# An antibody Fv against N-(5'-phosphoribosyl)anthranilate isomerase

The target, a Bacteroidota N-(5'-phosphoribosyl)anthranilate isomerase or one domain of it: MAISLVKVCGMRIPHNIEELTQLPINYIGFIFYKKSKRFVSTLPLVEMPDTIKKVGVFVNSTIEDVKTEIAHGLQAVQLHGDESAAYCQSIKDTGVEVIKAFGIGSVMDWKQLEPYTTVVDYFLFDTSSAQYGGTGITFDWQILKEYPYDTPYFLSGGLDIDNIPTAQQITDPRLVGLDLNSRFEIEPGLKNINRIKEALKIIKR

The starting Fv: VH: EVQLVESGGGLVQPGGSLRLSCAASGFLFEEADFNWVRQAPGKGLEWVGFIEDEDEGETTEYSTSVKGRFTISRDNSKNTLYLQMNSLRAEDTAVYYCARTHELMPKGFWGQGTLVTVSS VL: DIQMTQSPSSLSASVGDRVTITCRASSSVLDVHWYQQKPGKAPKLLIYDTNRLKSGVPSRFSGSGSGTDYTLTISSLQPEDFATYYCQQDDGNLWTFGQGTKLEIK

Computed backbone of the complex, before any changes:
């Protein structure tokens, strides 16, 4: 069983976050990129069980800005921009988990990941920019067979009730988690809790 | 790779109608926002309007110069964006571009444009 | 709506010159993007998010600024740089372009 972690990203609203913390998820993501429709200016104050980690998502922020938000109570940082491996090392030195995102498509230069393999805890492979081929979306994930490193990863981008069973058929032990966001919303930043419960039934059993 | 290809431009008389298409490939179309931008001959760039991605209800907004006459739509099953232009005027003569944006990917992509000429 | 005003409207310069084009927003914006356009061609993105070079753009191009005042600089003009340049903002999902700066060979 490869997939054991569930991350729900793009949370904004405190009561929505409170409902989410009652579910068997592992990560809650908050987006600190001002151009995002799911942007938060400050980390929402919500009590969480120790089993859930707060992830700050950043796109090309300064290291100082990221460290400021870490001090507000993050346990993990997701770097979704052009952040270098040296940048990732600086964030890792603060003691938080580091997630580095890369867009994947029908072609991927996996060699660009090599400098990151010693400085991140996870990769996140974002298929939002990918072109689906074959018989629709199910064969887009074949590119993951070419991934040549040991670092565990999350799969992100376009995940929905309809394709989660297909993602679970990926037998790669390095695929450790799924990142749920826009397909599980009522509106940007407001998650549909019942739809997330439905996804968890598929993932957990 | 990412491609945006506009089509449907041509010569049309004032008061007429025309529908432009923007065929897209190389990305998850339903997760992208799209903009139309136009450029009249010898003039600068003018924003026409946008349409949001599927999860945001495909909400649209238009510049005041076209509001009420132009309609942006999308067919996510065909990866195609549309601009329906009605009640055309001479000042609508322009090259029309479609452009894609994505929430966490700040780089924009533009098509090559299609020419619309509104003339008697 | 935010208005973007570019200065100068046109500029004559020689190969090797340093050129600066400015863009002023009517109210504070987060970032400005810069495009190059040659006659008969679509605009090409040069710089996004104020100071980030798009892949394949020569390092002689640079961007800077914050708030309402933004600048595109070409450190040593080349023959292929003679074009019209546009700034753009995209705050609040509404796009606004500057009126353009035409850069001509002297």
């Amino acid at each position: 069983m490869a997939i054991s972690l569930v991350k729900v990203c793009g949370m904004r609203i405190p009561h929505n976050i409170e409902e989410l913390t009652q579910l068997p998820i592992n990560y809650i993501g908050f987006i600190f990129y001002k151009k995002s429709k799911r942007f938060v200016s400050t980390l929402p104050l919500v009590e969480m069980p120790d089993t859930i980690k707060k992830v700050g998502v950043f796109v090309n922020s300064t290291i100082e800005d990221v460290k400021t938000e870490i001090a507000h109570g993050l346990q993990a940082v997701q770097l979704h921009g052009d952040e270098s491996a040296a940048y990732c090392q600086s964030i890792k030195d603060t003691g938080v988990e580091v997630i580095k995102a890369f867009g994947i498509g029908s072609v991927m230069d996996w060699k660009q990941l090599e400098p990151y393999t010693t400085v991140v805890d996870y990769f996140l492979f974002d298929t939002s920019s990918a072109q689906y081929g074959g018989t629709g979306i199910t064969f887009d994930w074949q590119i993951l067979k070419e991934y040549p490193y040991d670092t565990p990863y999350f799969l992100s981008g376009g995940l929905d009730i309809d394709n989660i069973p297909t993602a679970q058929q990926i037998t790669d032990p390095r695929l450790v988690g799924l990142d749920l966001n826009s397909r599980f919303e009522i509106e940007p930043g407001l998650k549909n809790i019942n739809r997330i419960k439905e996804a968890l039934k598929i993932i957990k059993r | 790779e990412v491609q945006l290809v506009e089509s449907g431009g041509g010569l049309v008389q004032p008061g007429g109608s025309l529908r432009l298409s923007c065929a897209a490939s190389g990305f998850l179309f339903e997760e992208a926002d799209f903009n139309w931008v136009r450029q009249a001959p010898g003039k600068g760039l003018e924003w026409v309007g946008f349409i949001e991605d599927e999860d945001e209800g495909e909400t649209t907004e238009y510049s005041t110069s076209v509001k009420g006459r132009f309609t942006i739509s999308r067919d996510n099953s065909k990866n195609t964006l549309y601009l329906q232009m009605n009640s055309l005027r001479a000042e609508d003569t322009a090259v029309y571009y479609c452009a894609r944006t994505h929430e966490l990917m700040p780089k924009g992509f533009w098509g090559q444009g299609t020419l619309v000429t509104v003339s008697s | 709506d935010i208005q973007m005003t570019q200065s100068p409207s046109s500029l004559s310069a020689s190969v090797g010159d340093r050129v600066t084009i400015t863009c002023r927003a009517s109210s504070s914006v987060l970032d400005v993007h810069w495009y190059q356009q040659k006659p008969g061609k679509a605009p090409k993105l040069l710089i996004y998010d104020t100071n980030r070079l798009k892949s394949g753009v020569p390092s002689r191009f640079s961007g800077s600024g914050s708030g309402t005042d933004y600048t595109l600089t070409i450190s040593s003009l080349q023959p292929e740089d003679f074009a019209t340049y546009y700034c753009q903002q995209d705050d609040g999902n509404l796009w606004t372009f500057g009126q353009g700066t035409k850069l001509e060979i002297k």

The site consisted mostly of loops. The target offered a basic stretch from Lys34 to Arg38, a largely hydrophobic patch around Tyr33, Val59 and His80, and further loops bearing Ser128 and Arg183. All structures and binding effects described here were predicted by computation, not measured at the bench.

Antibody residues are marked HC (heavy chain) or LC (light chain) and numbered sequentially along each chain; unmarked residues belong to the target. Each candidate was built on the current lead, the best design up to that point, and compared with it.

## The Arg183 loop and the light-chain edge

HC E31Y with LC R52L/D90Y was predicted to impair binding. HC Glu31 had hydrogen-bonded to Ser128 and the Gly158 backbone, LC Arg52 to the Asn60 backbone, and LC Asp90 had paired with Lys35. The candidate had no reliable pose, so the cost of losing these polar partners could only be inferred.

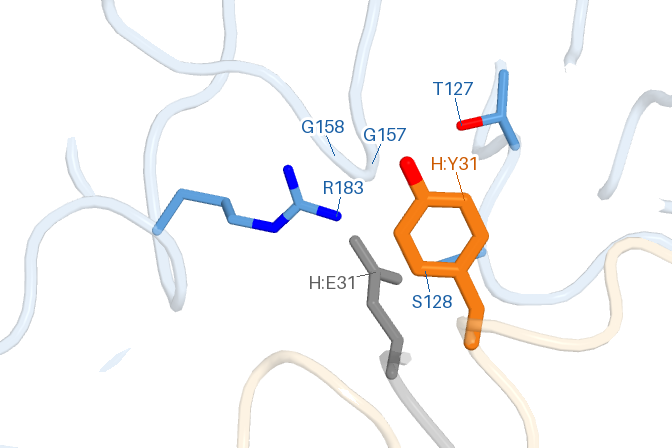
HC E31Y near Ser128 and Gly158, with the old side chain gray, the new one orange and target residues blue. Each close-up shows one of several predicted models, with close polar atoms joined by dashes; the description keeps to bonds found in a majority of the models.

HC D55L with LC R52N was predicted to improve binding and became the current lead. In CDR-H2, HC Asp55 had engaged Ser182 and Arg183; leucine instead lay against Glu185, Glu187 and Pro188, where an uncharged side chain plausibly suited the acidic surroundings. LC Asn52 still touched Asn60, without the hydrogen bond. The pose also shifted, moving HC Glu31 to Ser182 and letting LC Asp49 hydrogen-bond to Tyr33.

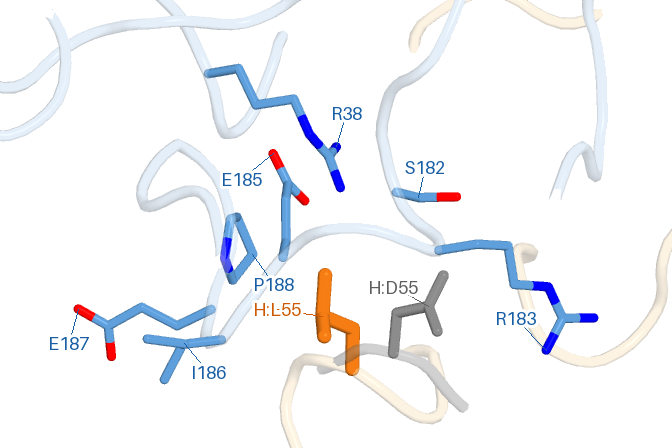
HC D55L beside Arg183, Glu185, Glu187 and Pro188.

A further predicted improvement came from HC E30D with LC L30I, and both were kept. The shorter acid preserved the salt bridge to Arg183. LC Ile30 rested against Lys35, where leucine had made no lasting contact, perhaps exploiting the hydrocarbon stem of the lysine.

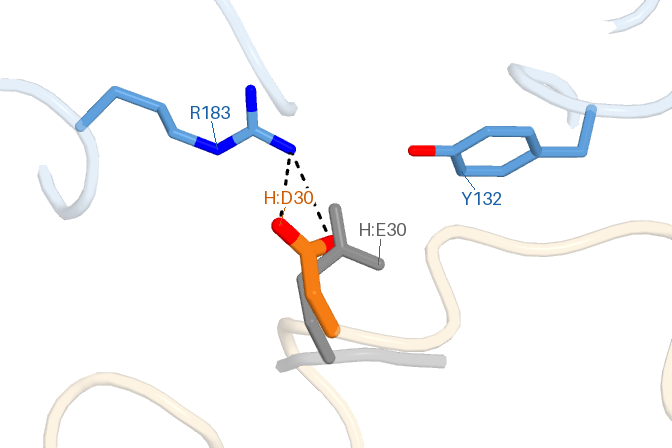
HC E30D with Tyr132 and Arg183.

## Around Tyr33, Pro188 and the basic stretch

HC R100L with LC D49K was predicted to impair binding severely. HC Arg100 had no stable target contact, but LC Asp49 had leaned on Tyr33 and hydrogen-bonded to it. No dependable pose emerged, though a lysine so near the basic stretch may have been repelled.

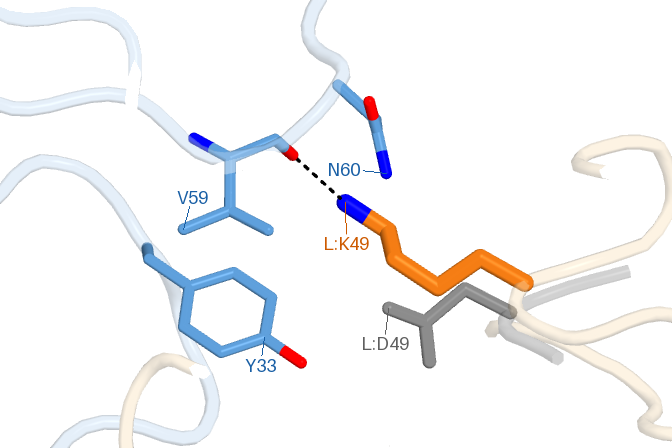
LC D49K near Tyr33, Val59 and Asn60.

For HC L55N with LC Y48T/L53F, the prediction was greatly impaired binding. HC Asn55 retained only Pro188 among the leucine's partners, and threonine at framework position LC 48 lost the tyrosine's hydrogen bonds to Asn60 and Asp82. LC Phe53, like leucine, only grazed Asp82. A new hydrogen bond from LC His33 to Lys35 evidently did not compensate.

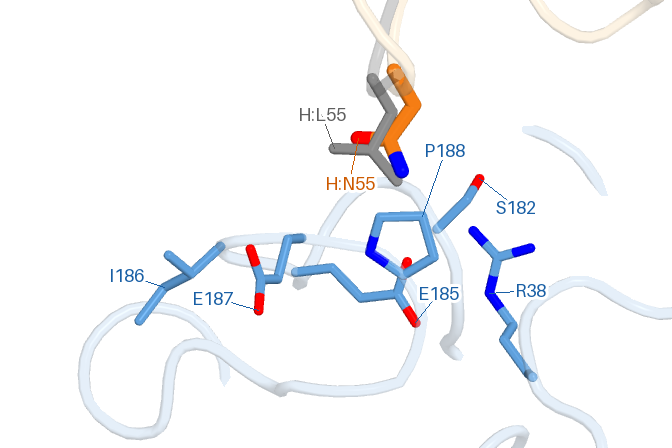
HC L55N beside Glu185, Glu187 and Pro188.

HC A32S/E103D with LC L94P was predicted to improve binding and took over the lead. In CDR-H3, HC Asp103 preserved the glutamate's hydrogen bonds to Ser36 and the Lys37 backbone, and its salt bridge to Arg38. The other substitutions made no steady contact. HC Glu56 gained a salt bridge to Lys37 and HC Leu104 reached Ile31, suggesting that the shorter acid may have allowed closer seating.

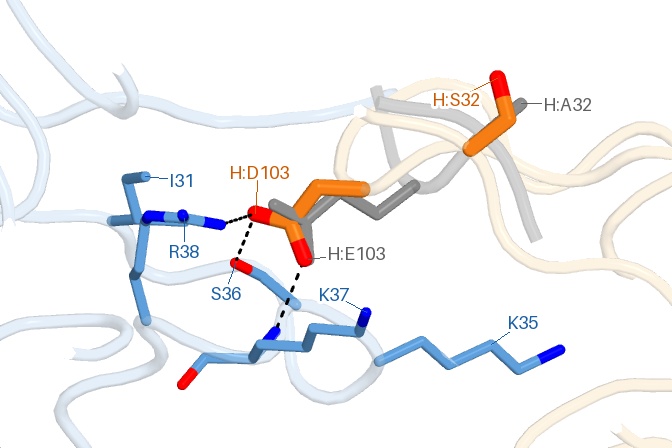
HC E103D and A32S with Ser36, Lys37 and Arg38.

## The Ser128 loop and the hydrophobic patch

Predicted binding was impaired by HC H102K/M105I with LC N93L. HC His102 and HC Met105 had only brushed Ser128; lysine brushed it and Asp126, while isoleucine lost touch. LC position 93 had no steady contact either way. These marginal changes did not explain the decline.

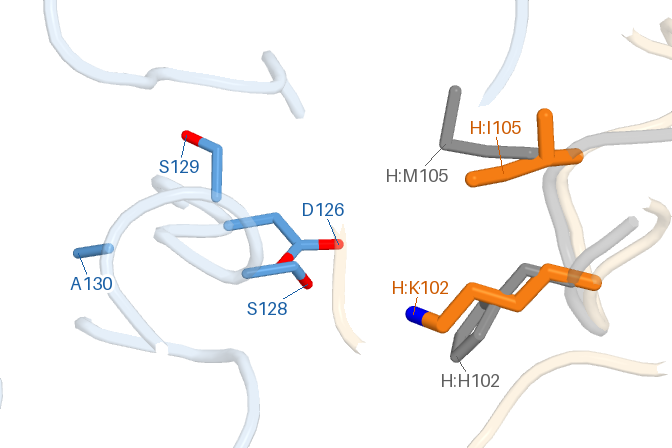
HC H102K and M105I near Asp126 and Ser128.

HC L28G/R100M with LC D49I was also predicted to impair binding. In CDR-H1, glycine exchanged the leucine's packing against Ser128 for a backbone hydrogen bond, and HC Met100 lost a faint contact with that serine. LC Ile49 still touched Tyr33 but could neither hydrogen-bond to it nor keep the aspartate's salt bridge to Lys35, which paired with LC Asp31 instead.

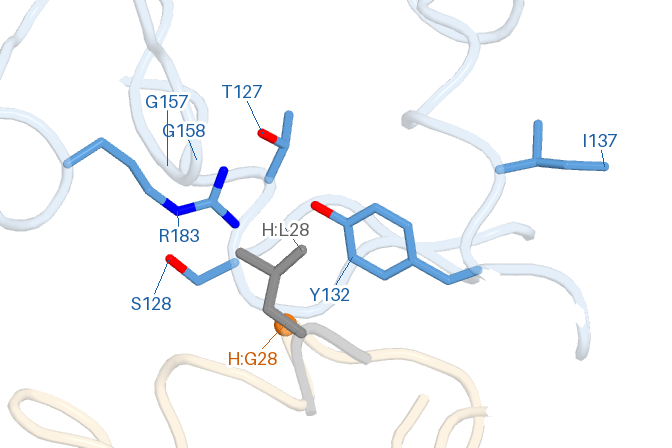
HC L28G beside Thr127, Ser128 and Gly157.

With HC G26S/L55V/L104Q, binding was predicted to be strongly impaired, and the pose was uncertain. HC Gly26 had made no steady contact. Valine shortened the side chain facing Pro188, while glutamine put a polar amide where HC Leu104 had nestled against Ile31, Tyr33 and His80. Either change could have spoiled nonpolar packing.

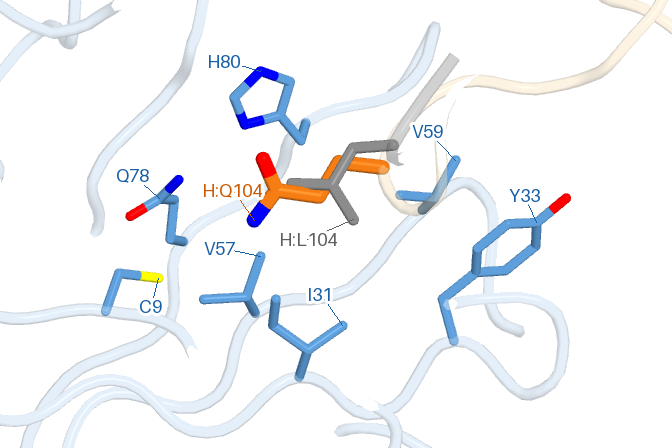
HC L104Q among Ile31, Tyr33, Val59 and His80.

## Lys35 and the margins of CDR-H3

HC H102K with LC D31S was predicted to leave binding essentially unchanged and was not retained. In CDR-L1, serine hydrogen-bonded to Lys35, which aspartate had scarcely reached, while HC Lys102 made no steady contact. Elsewhere, HC Leu104 gained Val59 and LC Asn52 lost Asn60.

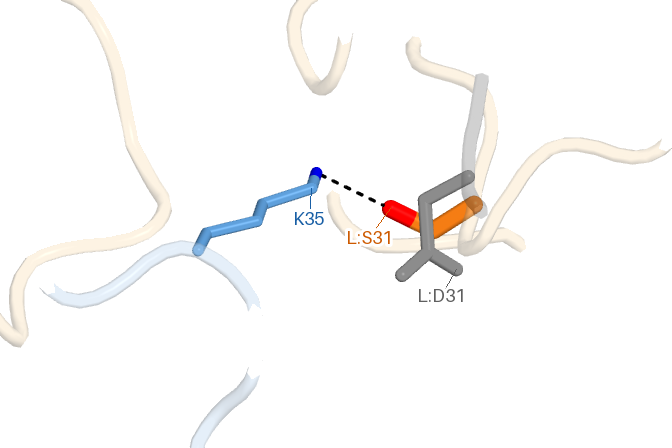
LC D31S with Lys35.

HC M105I/G108P with LC D31S/T50S was predicted to improve binding and became the current lead. LC Ser31 again hydrogen-bonded to Lys35, but the other substituted positions had no steady target contact. Since that bond had appeared before without a net gain, an indirect effect, such as proline stiffening CDR-H3, was possible.

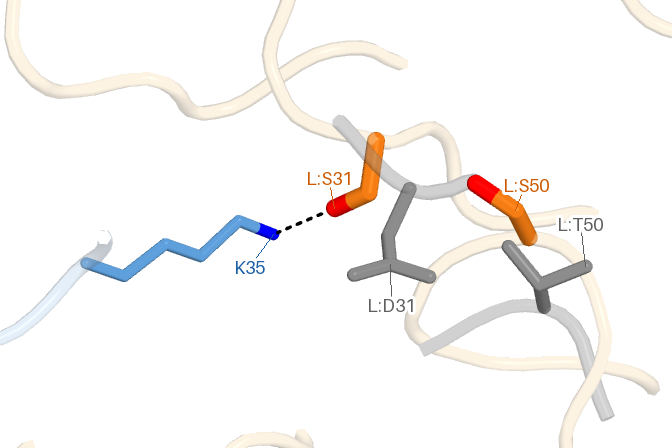
LC D31S and T50S, shown with Lys35.

## The CDR-H1 and CDR-H2 faces

HC F27V/E56R was predicted to impair binding. Arginine still touched Pro188 but replaced the glutamate's salt bridge to Lys37 with a like charge, a probable penalty. The backbone hydrogen bonds from HC position 27 to Ala130 and from HC Leu28 to Ser128 disappeared too.

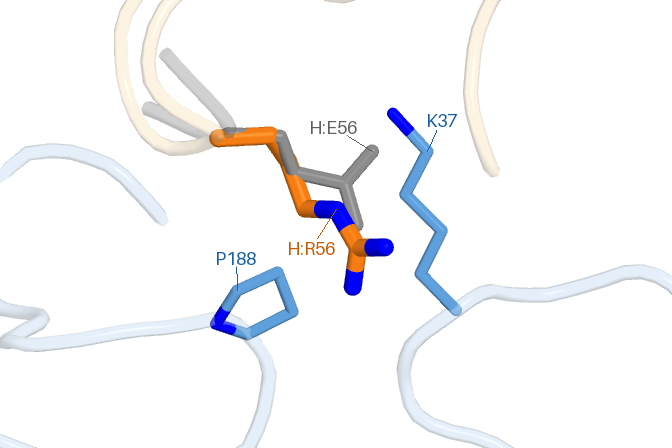
HC E56R with Lys37 and Pro188.

Improved binding was predicted for HC E52S/E54K/H102K, which was carried forward. None of these positions contacted the target steadily, before or after. The gains lay nearby: HC Leu28 packed against Phe139, HC Glu31 against Arg183 and HC Asp103 against Lys37. Removing acids from a crowded, negatively charged CDR-H2 may have helped the loops settle.

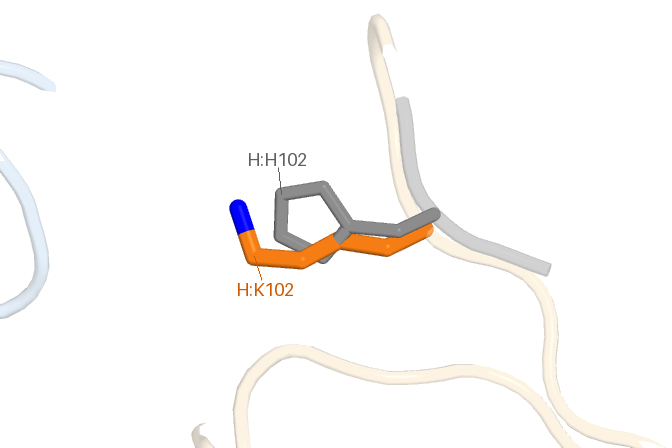
HC H102K, with no target residue close enough to be drawn.

HC F27H/L28F with LC H33Y was predicted to impair binding despite new contacts. HC His27 reached Gly136 and Ile137, HC Phe28 spread from Thr127 to Gly158, and LC Tyr33 hydrogen-bonded to Lys35. However, both HC positions lost their backbone hydrogen bonds to Ser128, and the Phe139 contact vanished. The seating of this loop seemed to matter more than added bulk.

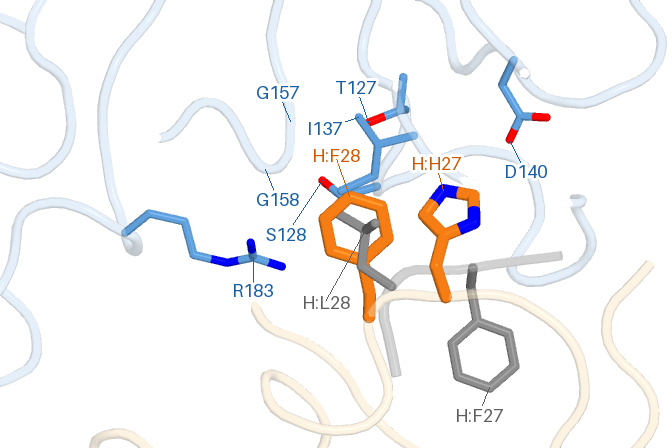
HC L28F and F27H near Ser128, Ile137 and Gly157.

## The charged rim around Tyr33

Predicted binding was impaired with HC D53G/K107I and LC D49N. HC Asp53 had formed a salt bridge with Lys37, and HC Lys107 with Asp82; neither replacement held a contact. LC Asn49 hydrogen-bonded to Tyr33 and Lys35 but lacked the aspartate's charge. The combined loss of ion pairs was the likely cause.

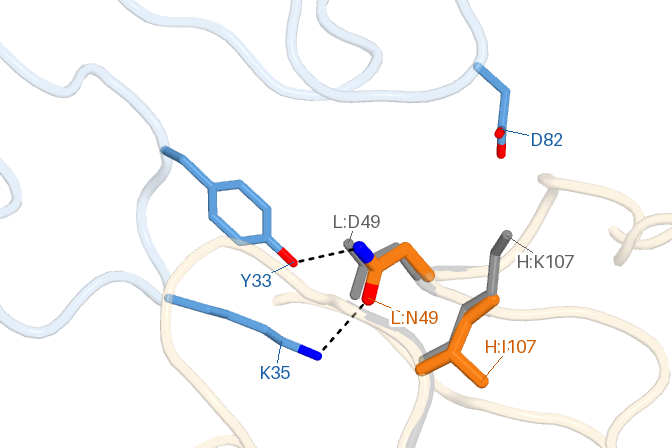
LC D49N and HC K107I with Tyr33, Lys35 and Asp82.

HC D53F/L104R was predicted to impair binding sharply. Phenylalanine lay against Lys37 and Pro188 but gave up the salt bridge. Arginine kept Ile31 and His80, lost Tyr33, and brought a charge into a largely nonpolar recess. As with glutamine earlier, shielding a polar group from water was probably costly.

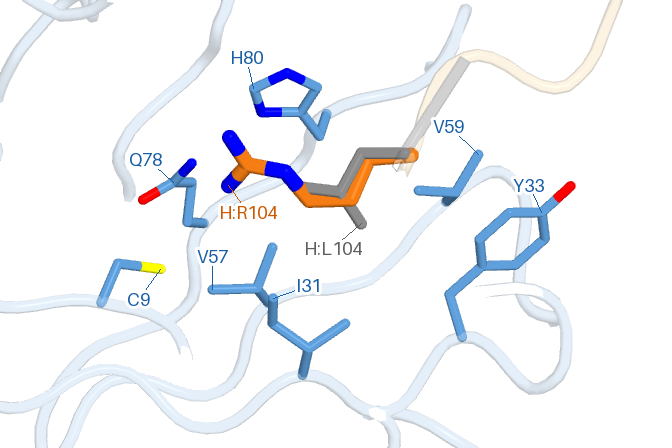
HC L104R among Ile31, Tyr33 and His80.

HC K107N with LC I30W/D49M was predicted to impair binding. Asparagine lost the Asp82 salt bridge, and tryptophan touched Lys34 but no longer Lys35. LC Met49 packed against Tyr33 and Asn60 without the aspartate's hydrogen bond or ion pair, again suggesting that packing could not replace charge here.

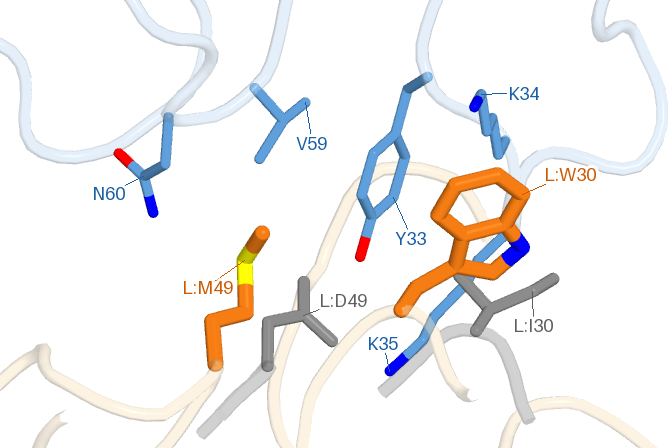
LC D49M and I30W near Tyr33, Lys34, Lys35 and Asn60.

## What the target favored

The best design was the lead established by HC E52S/E54K/H102K. It carried HC E30D/A32S/E52S/E54K/D55L/H102K/E103D/M105I/G108P and LC L30I/D31S/T50S/R52N/L94P, had a confidently modelled interface, and was predicted to bind far better than the starting Fv.

Its sequence: VH: EVQLVESGGGLVQPGGSLRLSCAASGFLFDESDFNWVRQAPGKGLEWVGFISDKLEGETTEYSTSVKGRFTISRDNSKNTLYLQMNSLRAEDTAVYYCARTKDLIPKPFWGQGTLVTVSS VL: DIQMTQSPSSLSASVGDRVTITCRASSSVISVHWYQQKPGKAPKLLIYDSNNLKSGVPSRFSGSGSGTDYTLTISSLQPEDFATYYCQQDDGNPWTFGQGTKLEIK

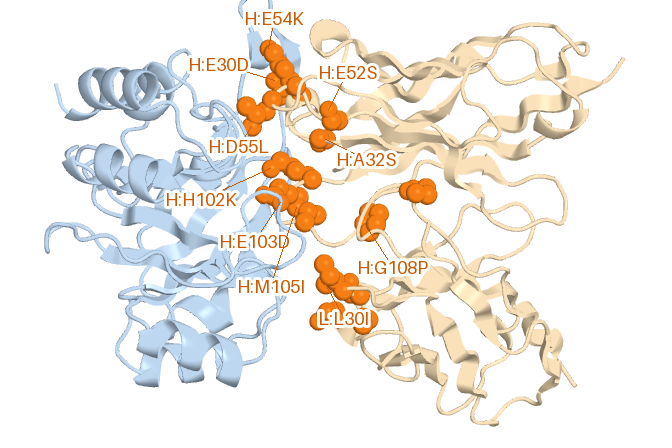
The final complex, with the target pale blue, the binder pale orange and side chains that differ from the start as orange spheres.

Because substitutions always came in groups, individual preferences remained inferences. The predictions favored acids facing the target's basic residues: LC Asp49 and LC Asp90 at Lys35; HC Asp33, HC Asp53 and HC Glu56 at Lys37; HC Asp103 at Arg38; and HC Asp30 and HC Glu31 at Arg183. Opposite Asp82, they favored a base at HC 107 and a hydrogen-bonding tyrosine at LC 48.

Leucine was the preferred side chain at HC 104 against Ile31, Tyr33 and His80, at HC 55 beside Pro188, and at HC 28, where it and HC Phe27 held the Ser128 loop through their backbones. Isoleucine at LC 30 and serine at LC 31 suited Lys35.

The predictions argued against polar or charged groups at HC 104, shorter side chains at HC 55, glycine or phenylalanine at HC 28, and neutralizing or reversing the acids that faced Lys35 and Lys37. Every candidate that replaced LC Asp49 was predicted to bind less well.